# Reading a nanobody interface on a DUF1259 protein

The target is a DUF1259 domain-containing protein from the PVC group, possibly represented here by a single domain. The surface that the binder covers combines a patch of strands with neighboring loops, and mixes aromatic and other nonpolar side chains with charged ones. The binder is a nanobody (VHH), whose loops CDR1, CDR2 and CDR3 rise from a supporting framework.

Target sequence: MMNKLKYLICLAIGIFGFSNLYSNSQLSKDKYESLTRLKGTYNEKEKVFKAIFPRNDIKISVDNTQLDPFMGLTSWSAFTSVGENKFMVMGDFVLFQDEVNPVMTVFLNRNIDVTALHNHFFYDTPKVYFMHIEGEGSLAHLAGGVKKALDVVKDIRIKNSYPSKNFGGVHISSQNSIDISSLEKIFDTKGLSKDGMAKFVLEDQ

Starting nanobody: QVQLVESGGGLVQAGGSLRLSCAASGSIFNAINVGWYRQAPGKQRELVAAIQKYDFIFYADSVKGRFTLSRDNAKNTVYLQMNSLKPEDTAVYYCNVVLRGVYWGQGTQVTVSS

Computed backbone of the complex, before any changes:
Amino acid sequence: MMNKLKYLICLAIGIFGFSNLYSNSQLSKDKYESLTRLKGTYNEKEKVFKAIFPRNDIKISVDNTQLDPFMGLTSWSAFTSVGENKFMVMGDFVLFQDEVNPVMTVFLNRNIDVTALHNHFFYDTPKVYFMHIEGEGSLAHLAGGVKKALDVVKDIRIKNSYPSKNFGGVHISSQNSIDISSLEKIFDTKGLSKDGMAKFVLEDQ
Amino acid sequence: QVQLVESGGGLVQAGGSLRLSCAASGSIFNAINVGWYRQAPGKQRELVAAIQKYDFIFYADSVKGRFTLSRDNAKNTVYLQMNSLKPEDTAVYYCNVVLRGVYWGQGTQVTVSS
């Protein structure tokens, strides 16, 4: 009776061993895609889920050469776990001029940092901007921010099929309540007020 | 001004391998993208493979699993390892580098015989 039980235990162990041969990278990819609702890849070595978003909607040229999306025109986001139910996102978003302020507003309203905003190309038409982001939070919160930014870009291009020169966002009135006297007291120096703006020149002591 | 010079093309039998090299006359470390295009006679040029900044790599479906793109920044060189070559891979292969502008090599011929 003891020998038959030992035989059965050995067979059961052998069967369960095969289930561990399935890729952990595929399981992590599937879990990330389910939770974020973004398509992507999972790098097992770095433990990072990466999604890419090529700009196929507007033809972009640099010095009279049309660029393909994978030749510098691809937005992306990358997610990694930094603790229990705590994640970090990094990303780079390829934006046209009229997408810059609406997309920046999406990220800042969600406490996702905009860490850089810059051009790169000589003679690009239409003008292209690269916005870098970083954030920390729940996966749903971070992925929701990325999806909302992508949706805002989509909505803008539906309403305006070609990018305008306006940055978008709220017009800043020259009529405002900036109290230059209070700022002068804080800075201990005189300021210049013009067109709803206050300017202070502060020397480094 | 960056000059790109391709090499490593030639005639090979189906199932064979070639390694293309693209030597740049200046630094490609800050390239936003490096990659390879190809153009068969009478056809439009198509993107084959590209490495973006932050090591995002693209492969066309027709070459995925057979071609491997890499770069050596110290040598300012981009490589395309082409394995399991098919007659359909016959084309002129062009190196492309995207810096602040877009730069092309003059091309190298790859011919895959049956």

None of these nanobodies has been made or assayed, so every structure and binding effect is a computed prediction. Each trial modifies the working design, the best one so far, and is compared with it. Numbering runs sequentially along each chain rather than following an antibody scheme. Residues belong to the nanobody unless marked as the target's.

## The three loops

Problem 1. In CDR2, Q52 rests on target F70 and hydrogen-bonds to its backbone and to target T74. What does Q52D do?

Solution. The mutation is predicted to boost binding and joins the working design. D52 has no steady target contact, and I32 loses some packing, but Y54 gains packing and a hydrogen bond with target D92, and V98 reaches target L67. The shorter side chain may let the loop settle differently.

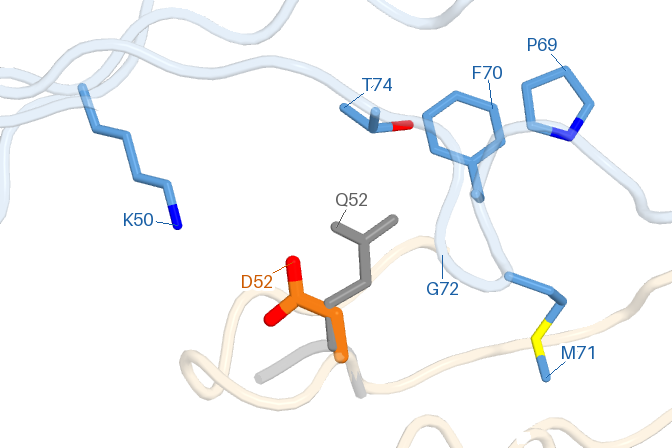
Q52D near target F70, M71 and T74, with the old side chain gray, the new one orange and target residues blue. Here and below, any dashes link polar atoms that lie close in one sampled model; the text goes by what most predictions agree on, which may be fewer bonds.

Problem 2. R100 in CDR3 lies against target F122, pairs with it backbone to backbone, and hydrogen-bonds to the backbone of target H120. How does R100K compare?

Solution. Predicted binding is about the same, and R100 stays. Lysine keeps the F122 contacts but drops the H120 bond, which suggests that this bond adds little.

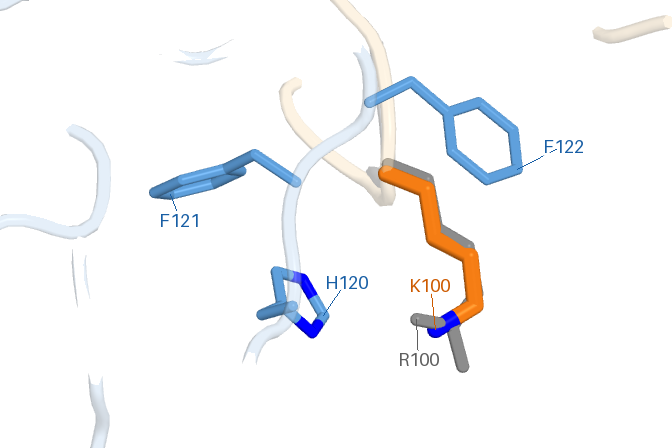
R100K beside target H120, F121 and F122.

Problem 3. N33 in CDR1 packs against target M71. What follows from N33Y?

Solution. Tyrosine is predicted to diminish binding sharply and is discarded. No reliable bound arrangement emerges, so there are no contacts to interpret, though the ring may simply be too large.

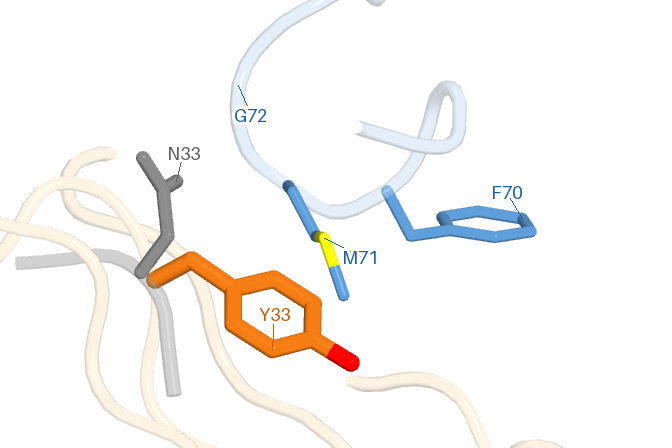
N33Y with target F70, M71 and G72.

Problem 4. In CDR2, K53 has no steady contact and F58 leans on target F70, while G101 in CDR3 grazes target V62. What do K53R, F58Y and G101R do together?

Solution. The set is predicted to boost binding, and all three are carried forward. R101 forms a salt bridge with target D63 and packs against target F122 and Y123, while V102 gains a backbone hydrogen bond to that same aspartate. Y58 stays on target F70, and R53 makes no steady contact. Arginine suits an acidic group flanked by rings, but this trial cannot assign the credit.

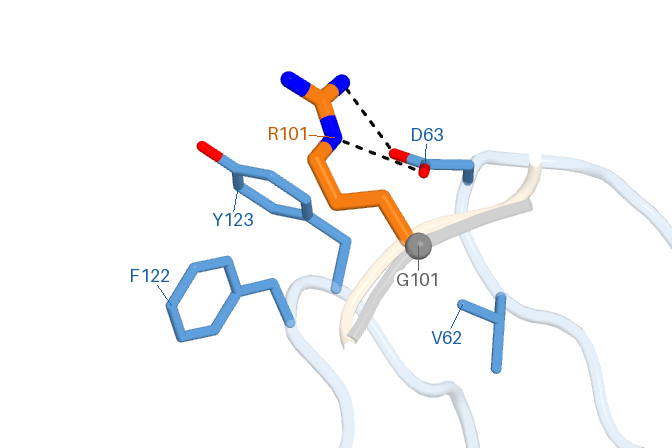
G101R among target V62, D63, F122 and Y123.

## CDR2 and the target's strands

Problem 5. F56 touches target I52 in the working design. What is the effect of F56I?

Solution. Isoleucine is predicted to boost binding and is kept. It contacts target I52, F70 and W76, so a compact, branched side chain seems to fit this nonpolar cluster better than a flat ring.

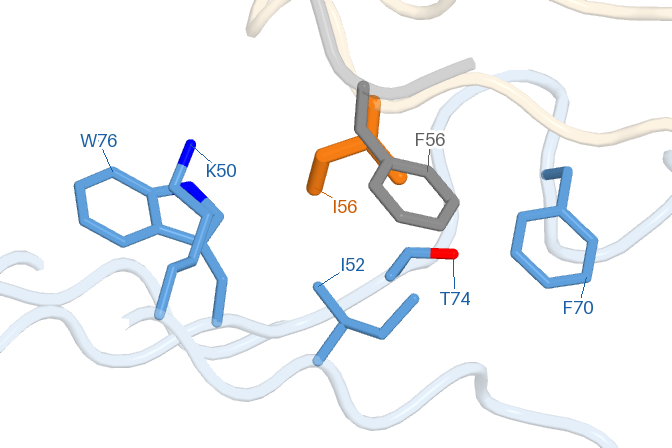
F56I near target I52, F70 and W76.

Problem 6. Y54 packs against target W76 and D92 and hydrogen-bonds to the aspartate. How does Y54F fare?

Solution. Removing the hydroxyl is predicted to diminish binding greatly, so Y54 remains. F54 keeps target W76 but loses D92, while I56 slips off target F70 and R53 off target F130. The hydrogen bond probably helps hold the loop in place.

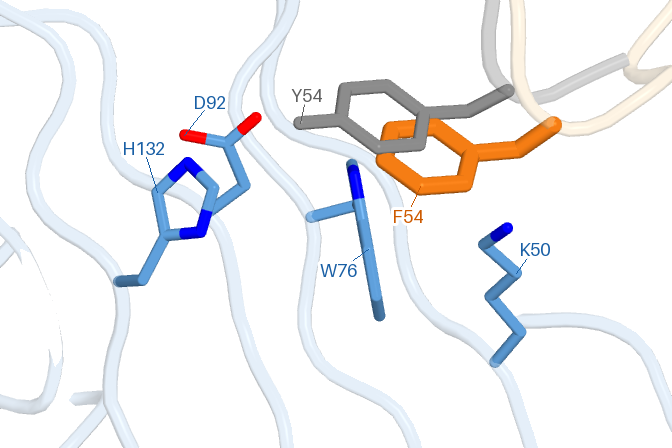
Y54F beside target W76, D92 and H132.

## Around target F70 and M71

Problem 7. N33 still sits against target M71. What happens with N33A?

Solution. This mutation is predicted to boost binding, and the working design takes it up. A33 keeps the methionine contact, and neighboring I32 regains target G72, H120 and F121, although R53 and V102 each lose some packing. A small nonpolar side chain likely lets CDR1 sit closer, consistent with the tyrosine result.

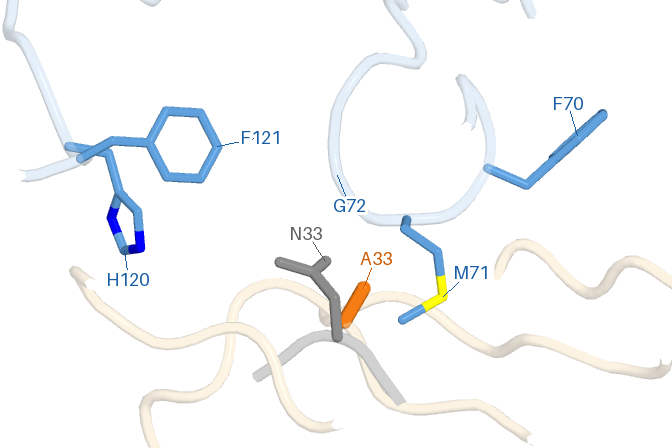
N33A with target F70, M71, G72, H120 and F121.

Problem 8. A50 in CDR2 touches target F70. What does A50M bring?

Solution. It is predicted to diminish binding substantially, and alanine stays. M50 contacts target F70 and M71, but framework residues Y37 and L47 lose their packing on target D68, and I32 leaves target F130. The extra bulk may wedge the partners apart.

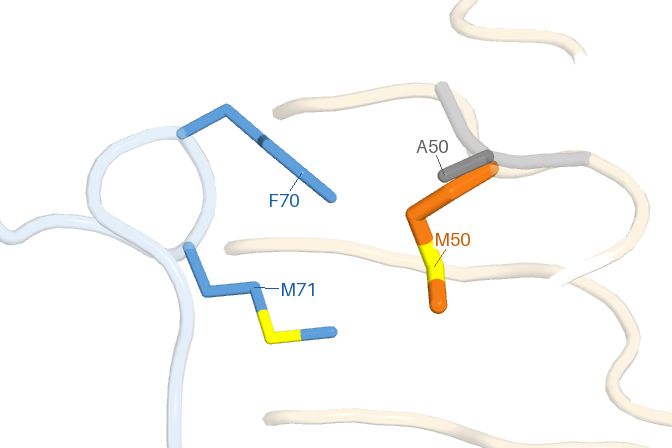
A50M near target F70 and M71, with the old binder laid onto the new pose.

Problem 9. A33 rests on target M71. How does A33F change things?

Solution. Phenylalanine is predicted to diminish binding severely and is not adopted. Its ring adds target F70, but I32 loses target G72 and F130, and Y37 stops packing on target D68. Both rings tried here fare poorly, pointing to size as the difficulty.

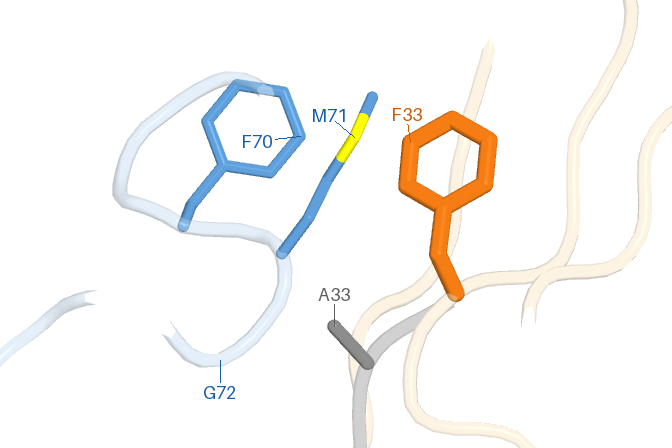
A33F beside target F70, M71 and G72.

Problem 10. In CDR3, the backbone of L99 hydrogen-bonds to target H120. What comes of L99V?

Solution. The model leaves binding essentially unchanged, and L99 is retained. The bond survives, as expected for one made by the backbone, while V98 loses its touch on target M71 at no evident cost.

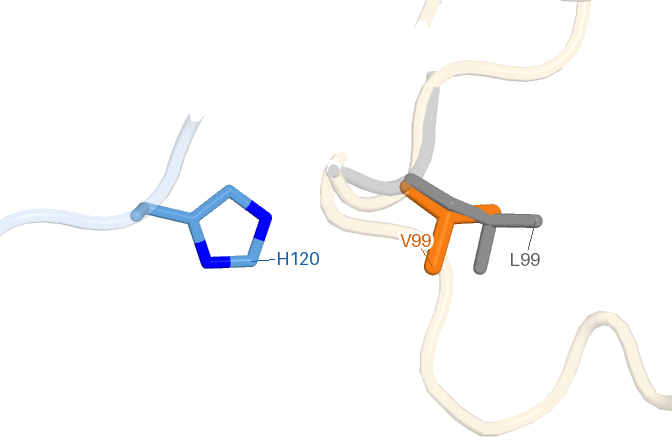
L99V next to target H120.

Problem 11. A50 lies against target F70. What is the result of A50F?

Solution. The swap is predicted to diminish binding steeply and is set aside. F50 reaches target D68, F70 and M71, but Y37 loses its hydrogen bond to that aspartate, and I32 trades target G72 and F130 for M71. As with methionine, added bulk appears to displace more useful contacts.

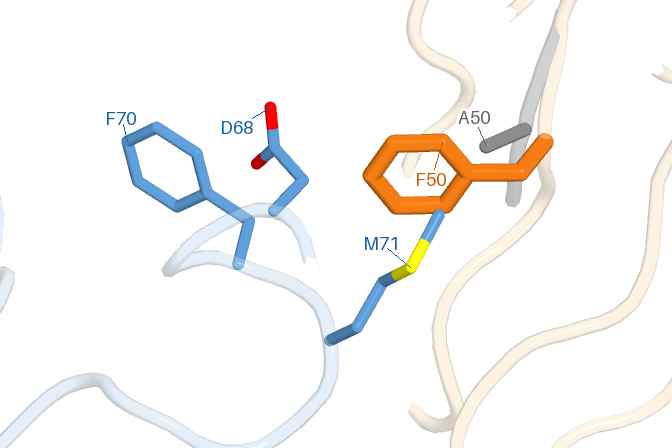
A50F among target D68, F70 and M71, with the old binder laid onto the new pose.

## Across the loops and framework

Problem 12. N30 in CDR1 brushes target H120, and Y58 packs on target F70. Y54 contacts target W76 and hydrogen-bonds to target D92 and, through its backbone, target K50. How do N30H, Y54W and Y58Q fare?

Solution. Together they are predicted to diminish binding, and none is kept. W54 preserves the tyrosine's contacts and adds target H132, H30 and Q58 touch what their predecessors did, and L47 loses target M71. These contacts do not clearly explain the decline or single out a mutation.

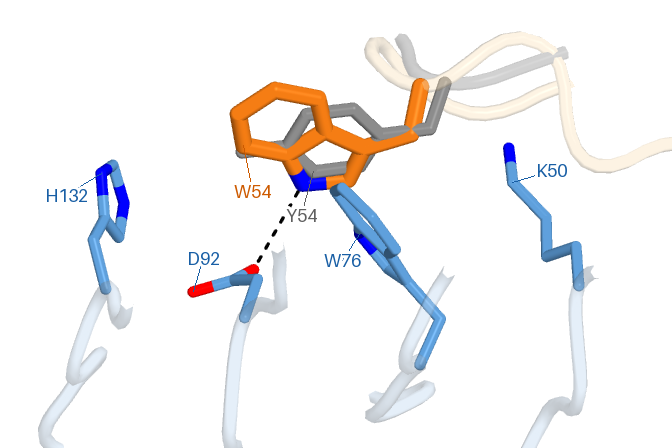
Y54W with target K50, W76, D92 and H132.

Problem 13. A33 touches target M71, Y58 touches target F70, and R100 bonds to the backbones of target H120 and F122. What do A33G, Y58F and R100K do?

Solution. The combination is predicted to diminish binding, so the working design stands. G33 hardly reaches target M71, which A50 gains and L47 loses. F58 stays on target F70, and K100 drops the H120 bond. Since R100K alone was neutral earlier, the lost methyl at 33 or hydroxyl at 58 is the likelier cause, but neither is isolated.

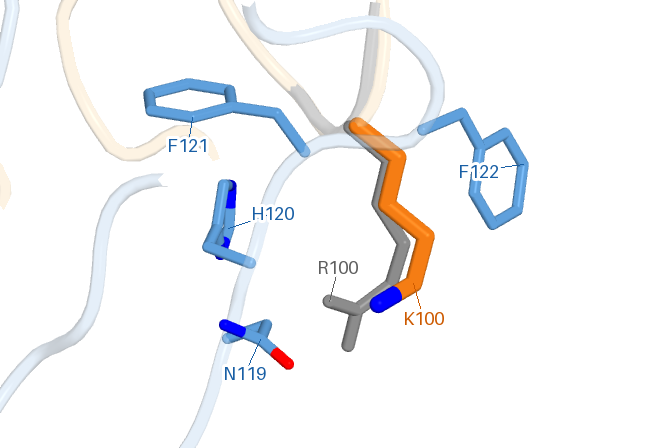
R100K near target H120, F121 and F122.

Problem 14. N96 in CDR3 packs against target M71. What does N96D do?

Solution. Binding is predicted to hold roughly steady, and N96 stays. Aspartate keeps the contact, suggesting that its similar shape matters more here than its charge.

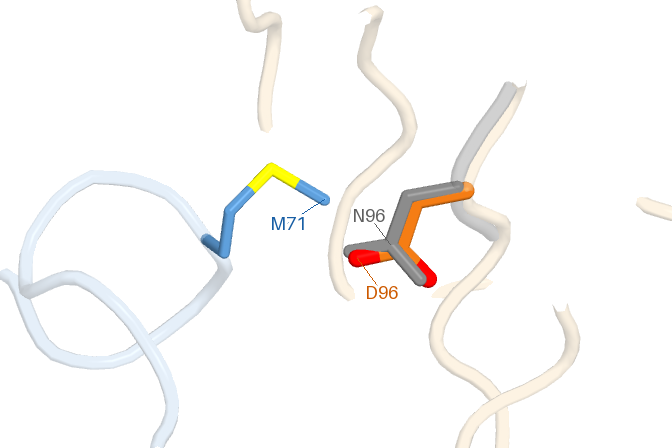
N96D beside target M71.

Problem 15. N30 skims target H120, D52 skims target F70, and R100 bonds to the backbones of target H120 and F122. What follows from N30W, D52V and R100F?

Solution. This trio is predicted to diminish binding heavily and is dropped. W30 remains marginal, V52 packs on target F70, and F100 packs on target H120 and F122, keeping only the F122 backbone bond. A50 loses target F70, and Y54 loses its hydrogen bond to target D92. That broken bond may matter, as with Y54F, but no single mutation can be blamed.

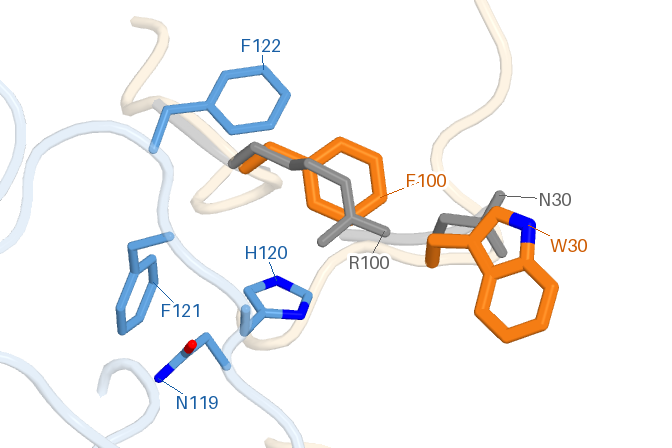
R100F and N30W near target H120, F121 and F122.

Problem 16. G35 in CDR1 makes only glancing contact with target M71. How does G35K fare?

Solution. Lysine is predicted to diminish binding markedly, so glycine remains. K35 forms a salt bridge with target D68, and A50 and D52 gain target M71. However, I32 loses target F130, L47 loses target M71, and A50 loses target F70. The long side chain probably crowds the interface more than the charge pair can repay.

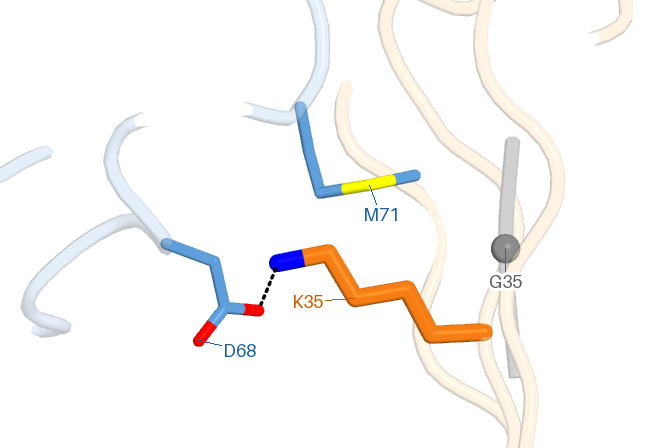
G35K with target D68 and M71.

Problem 17. I32 packs on target G72, H120, F121 and F130, G35 grazes target M71, and Y58 rests on target F70. What do I32L, G35I and Y58F do?

Solution. They are predicted to diminish binding by a wide margin, and none is carried forward. L32 trades target G72 and F130 for M71, I35 presses on target F70 and M71, and F58 keeps its contact. A33 and L47 gain target F70, and framework W104 bonds to target T65, but Y37 and L47 both lose target D68. Crowding at 35 would fit the lysine result, although the other mutations may contribute.

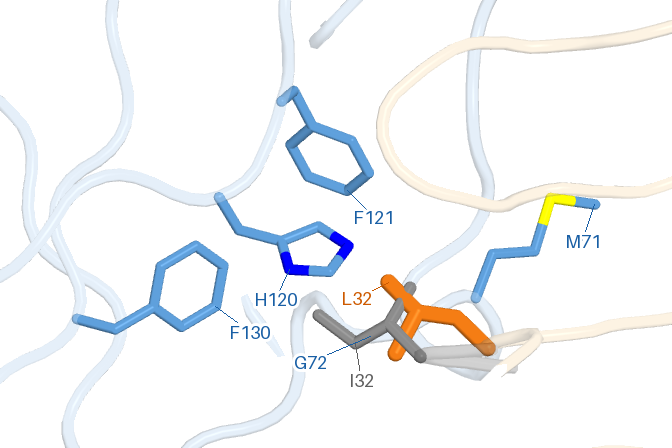
I32L among target M71, G72, H120, F121 and F130.

## What the target asks of a binder

The best design overall is the working design from trial 7, carrying N33A, Q52D, K53R, F56I, F58Y and G101R. It is predicted to bind far better than the start, and its interface is modelled with confidence.

Final nanobody: QVQLVESGGGLVQAGGSLRLSCAASGSIFNAIAVGWYRQAPGKQRELVAAIDRYDIIYYADSVKGRFTLSRDNAKNTVYLQMNSLKPEDTAVYYCNVVLRRVYWGQGTQVTVSS

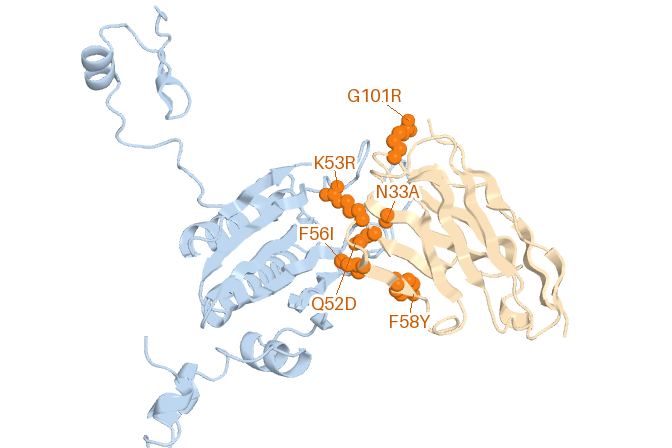
The final complex, with the target pale blue, the binder pale orange and side chains that differ from the start as orange spheres.

The predictions favor small side chains facing target F70 and M71: alanine at 33 and 50, and glycine at 35. These appear to leave room for I32 to reach target H120, F121 and F130, and for Y37 and L47 to meet target D68.

In CDR2, they favor aspartate over glutamine at 52, branched isoleucine at 56, and a tyrosine at 54 whose hydroxyl can bond to target D92. In the final model, R53 also forms a salt bridge with that aspartate and Y58 covers target F70. In CDR3, positions 99 and 100 bond through their backbones to target H120 and F122, and R101 pairs with target D63. Conservative swaps at 96, 99 and 100 look neutral.

The predictions argue against bulk at 33, 35 or 50 and against removing the hydroxyl of Y54. On this surface, a new contact seems of little use when it displaces those already in place.